The target is Csm2, a CRISPR system Cms protein from Pseudomonadota.

Target sequence: MSYSNTNTSSSPVEWTVTLKLDPPLAGDLFSTQAERAARKCRSSKTENKSTQIRRFYDELVLWHEQVKTAPDPKAKFREIEPYLQMLRAKAAYARARKLIDENFRVLVNALLDGIKDPASLENGKLFFEAFLGFRKFLEMNEK

Starting nanobody, numbered sequentially along the chain rather than by an antibody scheme: EVQLVESGGGLVQAGGSLRLSCVASGISLKDGILAWYRQPPGNERDWVATIVRDRTFYADSVKGRFTVSRDNAKNTLYLQMNSLEPEDTATYYCWDIRHVIWGQGTLVTVSS

The predicted pose of the binder on its target:
């Protein structure tokens, strides 16, 4: 038998992650944690392409900018929170189309779980920036 | 275009101090996620300290001894290292996580 039947395999133990984005922040949130996430969410030939990953980042930036520049950031956050949470559905759709892998879907959900207010939204954006930086670092320096 | 240049390393006795500098060109450090990493001889790179906006974070092994800071006017990241121990011997690198550029590093050797 020259190949295995991967379609009949039981589900492996899935990666889990929790991001604490409210202060006090873990000292390694933007370093070791972001790098570990980047290792779990590396690109393949078909999944987790940079263009797909960046779409989620760009939307997070959009909501962050609206909240950051609002006269009352807390009120604005409450207003936009349902739309921010739609990223869960967008990740599920992208996963179903095999544009992202399960690890990145899990990461998106963990990020959204940690975003509760304007401060944690900003920290979530910063975490995503560190994550993208480490993804690029790994792409250039490791197979 | 983007360049990071570390300096300030050298040989120092245990208990001594050094200040490392990292001068950036081609980018502004003002809004970066800036970190110091170190690579001890024959070992993997370890995270040391991060500064983002006005917040600083430290590895447990250096807390209370090292201080990271930024001078926006000079576009320079600093690492003040006090109470140095032989275990701090490493090549130290600065990094703006938004960019995939490491400098050449600066060697710190702590003798007992």

All structures and binding outcomes here come from computation, and none has been measured.

## Positions 34 and 97

The first mutant changes the binder's leucine 34 to asparagine and isoleucine 97 to serine. Leu34, in CDR1, has no steady contact with Csm2, while Ile97, in CDR3, rests against the target's Ala130 and Phe134. Where does this mutant land relative to the starting design, our running best? Far below it in predicted binding.

No reliable bound structure emerges. Serine is small and polar, probably a poor partner for that greasy patch of helix, but either substitution could be responsible. Neither is kept.

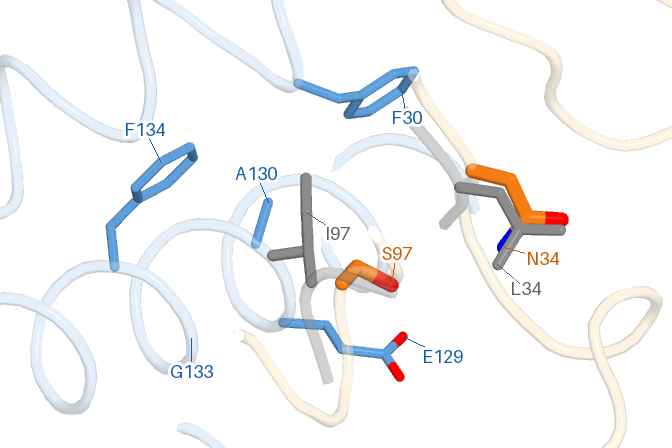
Isoleucine 97 to serine and leucine 34 to asparagine, shown with target Ala130 and Phe134, with old side chains in gray, new ones in orange and target residues in blue. Only one of the repeated predictions is pictured each time, with dashes for its possible hydrogen bonds; the description keeps to bonds found in a majority of the models.

## Positions 55, 57 and 100

Next come arginine 55 to leucine, phenylalanine 57 to serine and valine 100 to isoleucine. In CDR2, Arg55 hydrogen-bonds to target Asn123, and Phe57 lies against the target loop at Leu25, Gly27 and Phe30. In CDR3, Val100 meets target Lys136, Phe137 and Met140. Should we expect these substitutions to improve the binder? No, expect a decline.

The complex cannot be modelled with confidence. Losing the broad ring of Phe57 is a plausible cause, though the three effects cannot be separated. The starting design stays.

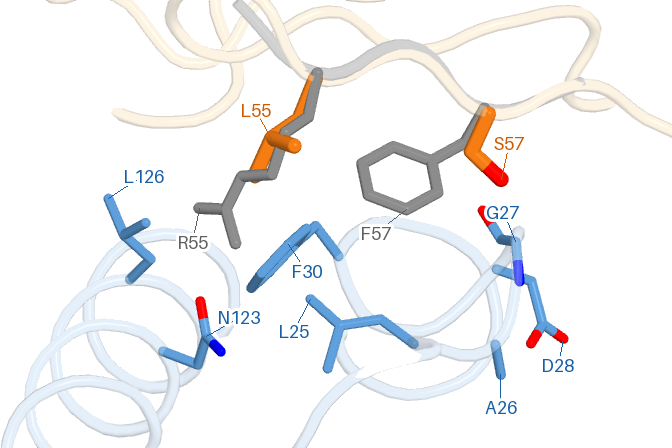
Phenylalanine 57 to serine and arginine 55 to leucine, laid onto the earlier pose near target Leu25, Gly27, Phe30 and Asn123.

## Positions 54 and 97

This mutant pairs aspartate 54 to glutamate with isoleucine 97 to threonine. Asp54, in CDR2, makes no lasting target contact, and Ile97 sits on target Ala130 and Phe134. Is the pair a gain or a loss for binding? Seemingly a large loss, going by the prediction.

The binder finds no convincing placement, and both substitutions are dropped. Threonine branches like isoleucine but is shorter and carries a hydroxyl. It is the likelier culprit, since the other substitution only lengthens an acid that was not touching the target.

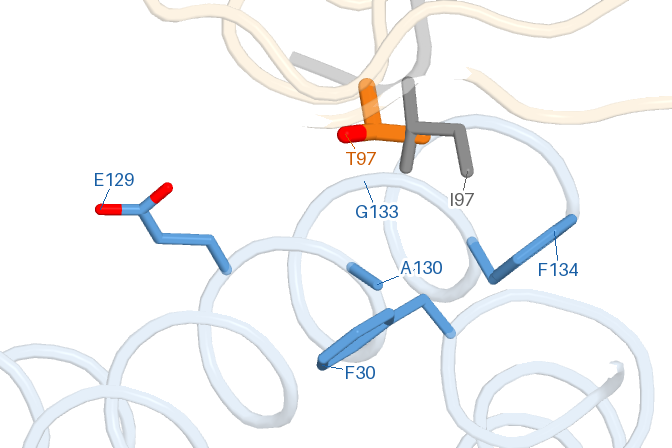
Isoleucine 97 to threonine, with target Phe30, Ala130 and Phe134.

## Position 34

The binder's Leu34 has no steady partner on Csm2. Briefly, what does leucine 34 to histidine do to predicted binding? It impairs it badly.

The bound pose becomes uncertain, which the contacts do not explain. Perhaps leucine supports the nanobody's own structure and a polar ring disturbs it. Leu34 stays for this round.

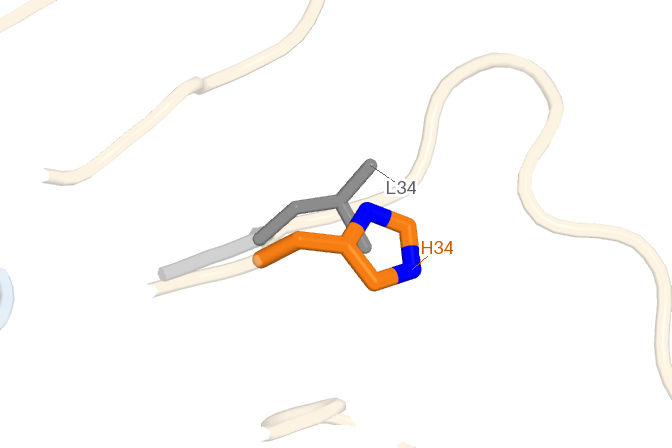
Leucine 34 to histidine, with no target residue close enough to be drawn.

## Position 55

The binder's Arg55 forms a hydrogen bond with target Asn123. Is arginine 55 to histidine an upgrade over the running best? No, it is predicted to be a steep downgrade.

There is no trustworthy pose to inspect. Histidine replaces a long, flexible side chain with a stiff ring near the backbone, which may fit poorly here. Arginine is retained.

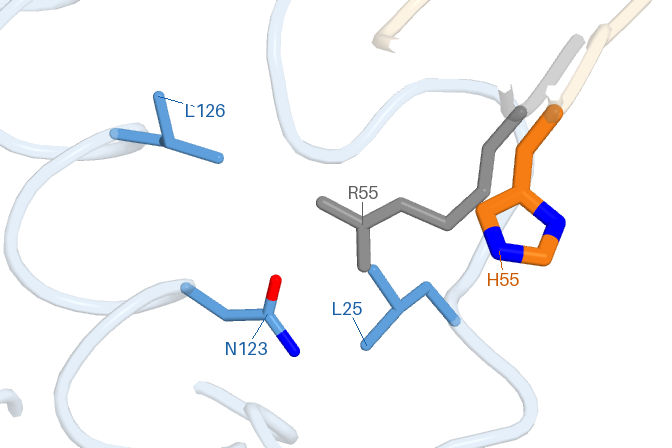
Arginine 55 to histidine, with target Leu25, Asn123 and Leu126.

## Position 100

The binder's Val100 nestles against target Lys136, Phe137 and Met140. Where does the valine 100 to lysine mutant land relative to the running best? The prediction puts it far below.

No dependable complex forms in the model. Lysine would bring a positive charge onto a largely nonpolar surface beside the target's own Lys136, so both repulsion and poor packing are plausible. The substitution is discarded.

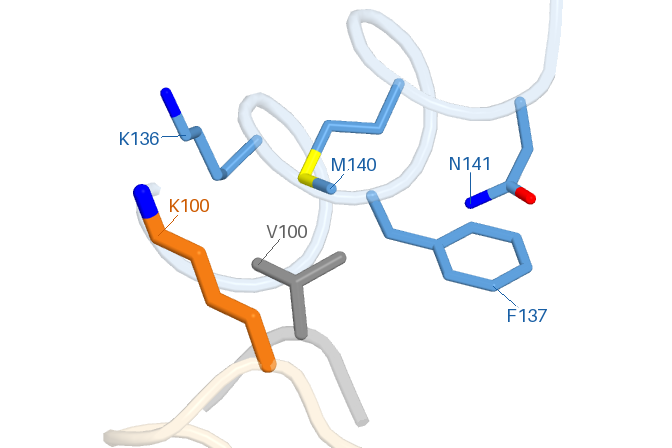
Valine 100 to lysine, laid onto the earlier pose beside target Lys136, Phe137 and Met140.

## Positions 33, 53 and 100

Here the substitutions are isoleucine 33 to methionine, arginine 53 to serine and valine 100 to proline. Ile33, in CDR1, touches target Leu126, and Arg53, in CDR2, forms a salt bridge with target Glu122. Val100 contacts target Lys136, Phe137 and Met140. If we introduce all three, should we expect the binder to improve? Yes, expect a large improvement.

Met33 keeps target Leu126 and also reaches Phe30 and Ala130, while Ser53 gives up the salt bridge. Pro100 holds on to target Lys136 and Phe137. Nearby, binder Ile101 picks up target Met140, and binder Ile97 gains target Gly133.

Methionine's reach may fill the space between the target's loop and helix, and proline may stiffen CDR3, but no single substitution can claim the credit. All three enter the new running best.

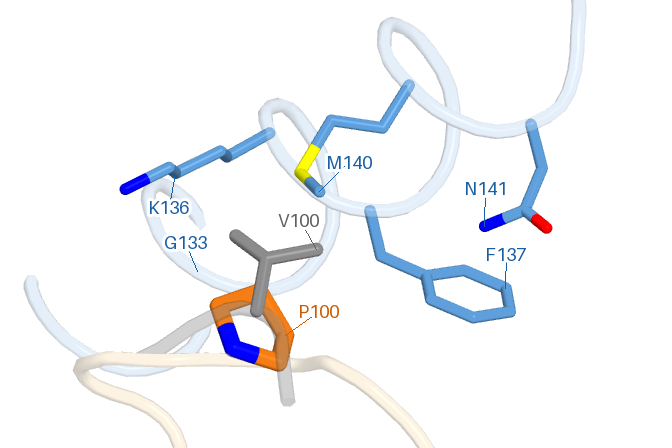
Valine 100 to proline, with target Gly133, Lys136, Phe137 and Met140.

## Position 50

The binder's Thr50, in CDR2, has no consistent target contact. Would you call threonine 50 to serine a gain or a loss? It looks like a gain in predicted binding.

Ser50 just grazes target Ser31. Meanwhile, binder Met33 loses target Phe30 and binder Ile97 loses target Ala130, so the contacts offer no clear explanation. Removing a methyl group may let the target loop settle more comfortably. Ser50 joins the running best.

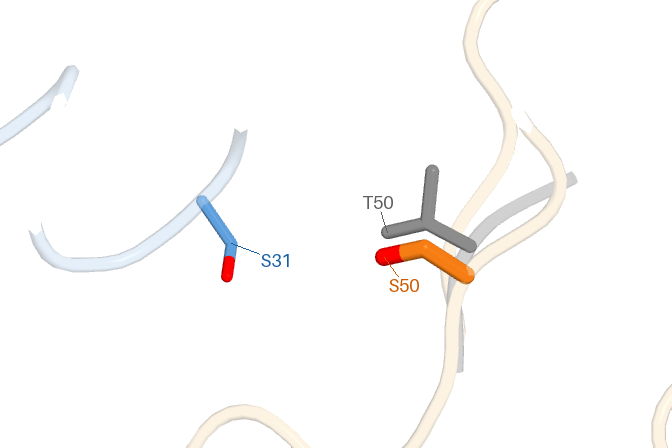
Threonine 50 to serine, beside target Ser31.

## Position 34 in the current background

The binder's Leu34 still makes no steady contact with Csm2, but the design around it has changed. In short, how does leucine 34 to histidine affect binding now? It is predicted to impair it.

His34 does not engage the target either, yet contacts shift elsewhere. Binder Ile97 trades target Gly133 for Ala130, while the binder's Val52 and Ile101 lose target Leu126 and Met140, respectively. This suggests an indirect effect on how the loops sit. The running best is unchanged.

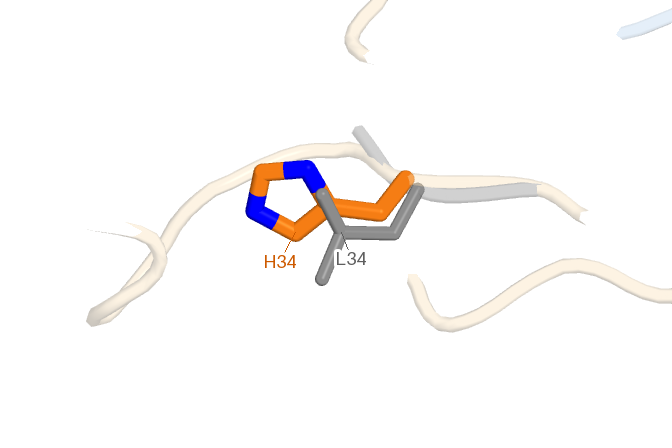
Leucine 34 to histidine, with no target residue near enough to appear.

## Positions 34 and 95

This mutant combines leucine 34 to histidine with tryptophan 95 to glycine. Leu34 is not a steady contact, whereas Trp95, in CDR3, leans on target Phe137. Is the combination an upgrade over the running best? Yes, the prediction makes it an upgrade.

Neither new residue holds a target contact. The shifts seen with His34 alone recur, but binder Arg98 now also lies against target Glu129 and forms a salt bridge with it.

Since His34 alone does worse, Gly95 makes the difference in this setting. Removing the bulky tryptophan may make room for histidine, or free CDR3 to bring Arg98 to the acid. Gly95 is not tested without His34, and both are carried forward.

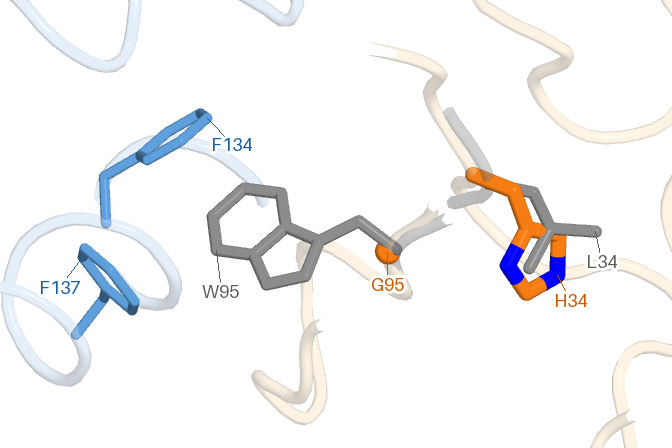
Tryptophan 95 to glycine and leucine 34 to histidine, shown with target Phe134 and Phe137.

## Positions 97 and 98

Now isoleucine 97 to methionine comes with arginine 98 to glycine. Ile97 covers target Ala130 and Phe134, and Arg98 pairs with target Glu129. Where does this mutant fall against the running best? Far below it, as modelled.

The prediction yields no credible pose. Glycine cannot form the salt bridge and may loosen CDR3, while methionine changes the shape of a nonpolar contact. Either could be costly, and neither is adopted.

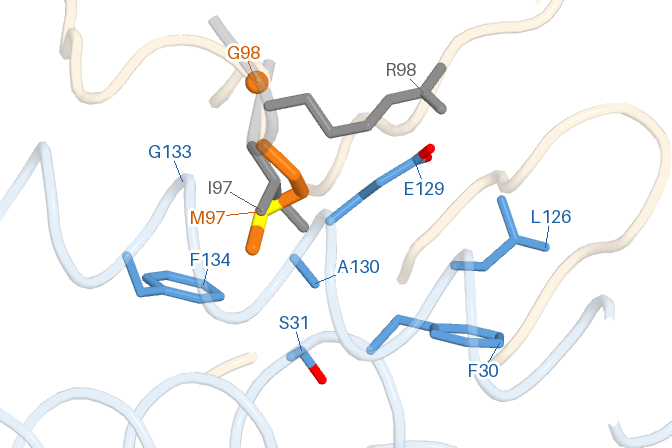
Isoleucine 97 to methionine and arginine 98 to glycine, laid onto the earlier pose near target Glu129, Ala130 and Phe134.

## Positions 33, 55 and 97

These substitutions are methionine 33 to isoleucine, arginine 55 to tyrosine and isoleucine 97 to aspartate. Met33 touches target Leu126 and Ala130, Arg55 bonds to target Asn123, and Ile97 meets target Ala130 and Phe134. Should we expect an improvement? No, expect a sharp decline.

The binder's placement is unresolved. Burying aspartate's charge on a nonpolar patch near target Glu129 is probably unfavorable, though the other substitutions may contribute. All three are set aside.

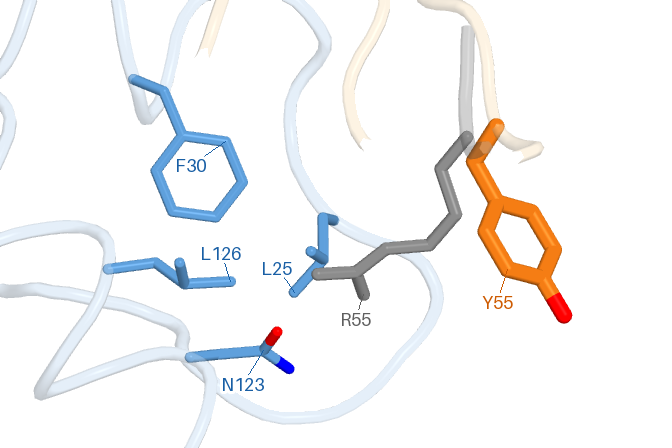
Arginine 55 to tyrosine, laid onto the earlier pose near target Leu25, Phe30, Asn123 and Leu126.

## A ring at position 50

The binder's Ser50 only brushes target Ser31. Is serine 50 to histidine a gain or a loss? By the prediction, a heavy loss.

No well-defined complex results. With serine favored over threonine, and histidine faring this poorly, the likely explanation is limited space beside the target loop. Ser50 remains.

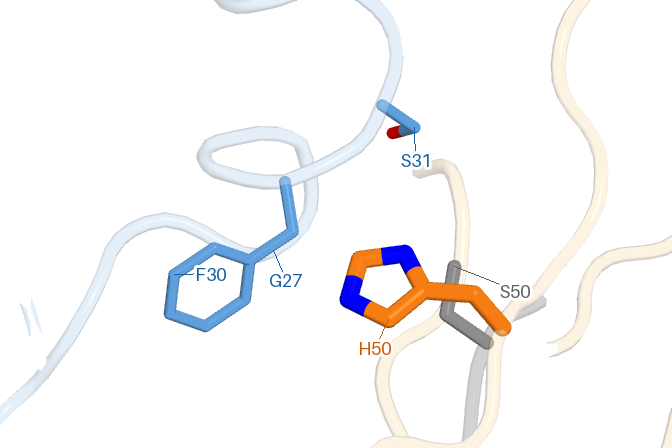
Serine 50 to histidine, with target Gly27, Phe30 and Ser31.

## Position 57

The binder's Phe57 spreads across target Leu25, Gly27 and Phe30. Briefly, what does phenylalanine 57 to leucine mean for binding? It is expected to weaken it.

Leu57 keeps target Gly27 and Phe30 but no longer reaches Leu25, and binder Pro100 slips off target Gly133. Being hydrophobic seems insufficient here, as the flat ring covers more of the loop. Phenylalanine is kept.

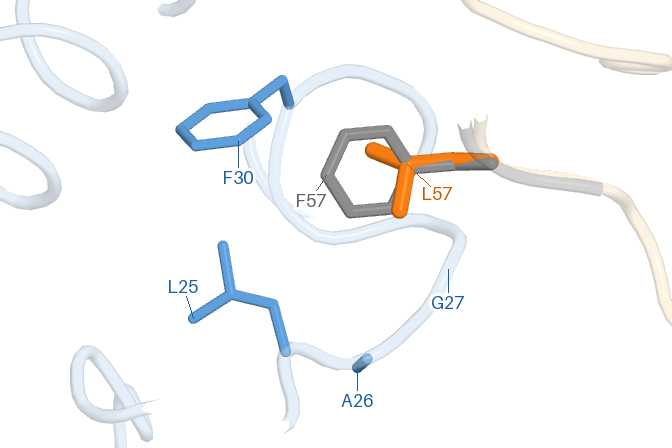
Phenylalanine 57 to leucine, with target Leu25, Gly27 and Phe30.

## Position 97

The binder's Ile97 sits against target Ala130 and Phe134. Is isoleucine 97 to leucine an upgrade? No, it is a large predicted downgrade.

Leu97 leaves both residues and contacts target Ser31 instead. The binder's framework Trp47 loses its packing and hydrogen bond with that serine. Binder Met33 trades target Ala130 for Phe30, and binder Pro100 gains target Phe134.

Leucine and isoleucine have the same atoms but branch at different points, so shape appears to matter as much as greasiness. Ile97 stays.

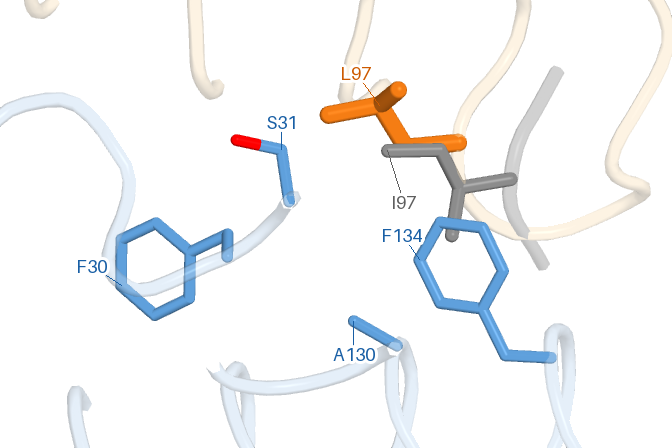
Isoleucine 97 to leucine, with target Ser31, Ala130 and Phe134.

## Positions 98 and 100

This mutant takes arginine 98 to glutamine and proline 100 to valine. Arg98 packs against target Glu129 and forms a salt bridge with it, while Pro100 touches target Gly133, Lys136 and Phe137. Where does it land relative to the running best? Far below, in predicted terms.

Gln98 manages only a hydrogen bond to target Glu129, while Val100 touches the same residues as proline. The lost charge pairing is the visible difference, but lost proline rigidity could matter too. Neither substitution is retained.

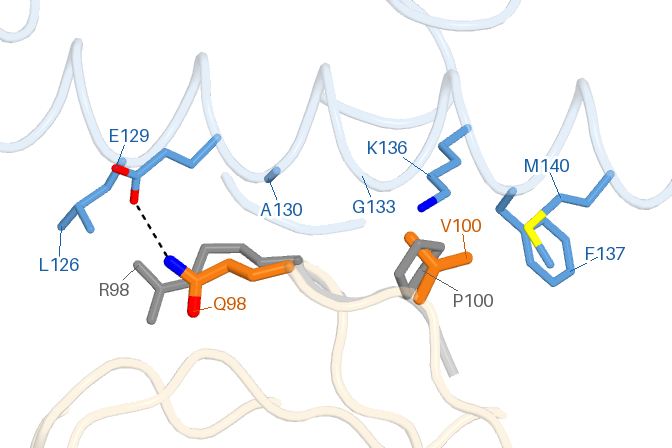
Proline 100 to valine and arginine 98 to glutamine, with target Glu129, Gly133, Lys136 and Phe137.

## A small side chain at position 55

The binder's Arg55 still hydrogen-bonds to target Asn123. If we introduce arginine 55 to serine, should we expect the binder to improve? No, expect no meaningful change.

Ser55 has no steady target contact, and a hydrogen bond appears between binder Tyr37 and target Glu35. The bond to Asn123 thus seems dispensable, or at least replaceable. Histidine's earlier result may owe more to its shape, although the background differed. The running best keeps Arg55.

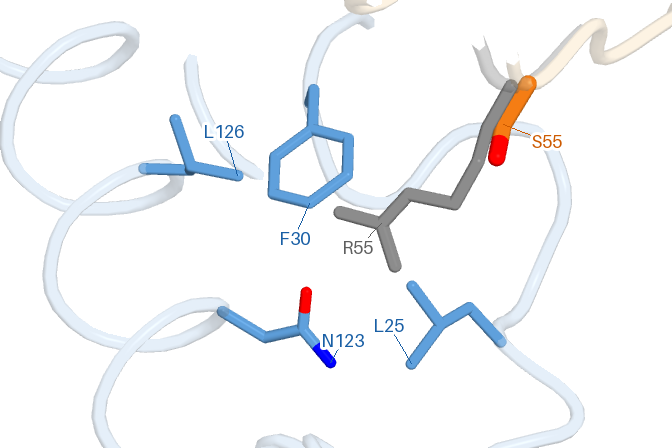
Arginine 55 to serine, with target Leu25, Asn123 and Leu126.

## What Csm2 wants from a binder

The best design overall carries Met33, His34, Ser50, Ser53, Gly95 and Pro100. It is predicted to bind far better than the starting nanobody, with a confidently modelled interface.

Final sequence: EVQLVESGGGLVQAGGSLRLSCVASGISLKDGMHAWYRQPPGNERDWVASIVSDRTFYADSVKGRFTVSRDNAKNTLYLQMNSLEPEDTATYYCGDIRHPIWGQGTLVTVSS

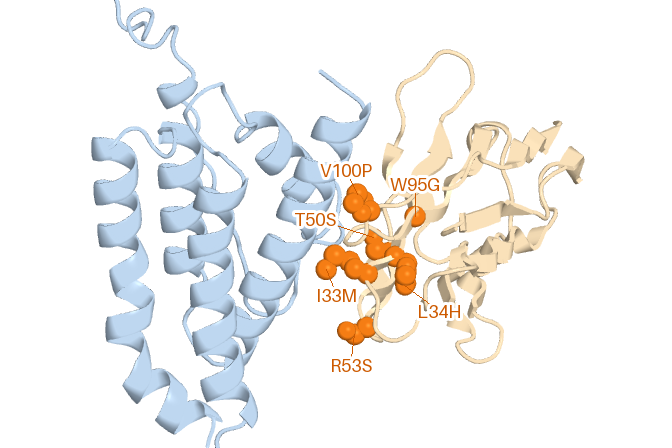
The final complex, with the target in pale blue, the binder in pale orange and side chains that differ from the start as orange spheres.

Along the target helix from Leu126 to Phe137, the predictions favor closely fitted nonpolar side chains. Binder Ile97 on target Ala130 and Phe134 looks especially demanding, since every mutant replacing it does far worse, even the one with leucine alone. Binder Met33 covers target Leu126 and Ala130, while the binder's compact Pro100 and framework Trp102 meet target Phe137. A positive charge at binder position 98 suits target Glu129. The evidence for positions 33 and 98, and for proline at 100, comes from combined substitutions.

On the target loop from Leu25 to Ser31, the predictions favor an aromatic ring at binder position 57 and a small residue at 50. Binder Val52 adds packing on target Phe30, and Trp47 lies against target Gly27, Asp28 and Ser31. Framework Arg45 also forms a salt bridge with target Glu35. Binder position 55 accepts arginine or serine, and the early salt bridge to target Glu122 is not required.

The predictions argue against polar or reshaped side chains at binder position 97, lysine at 100, histidine at 50 or 55, and a smaller residue at 57. Histidine at 34 is favored only alongside glycine at 95, so those positions are best treated as a pair.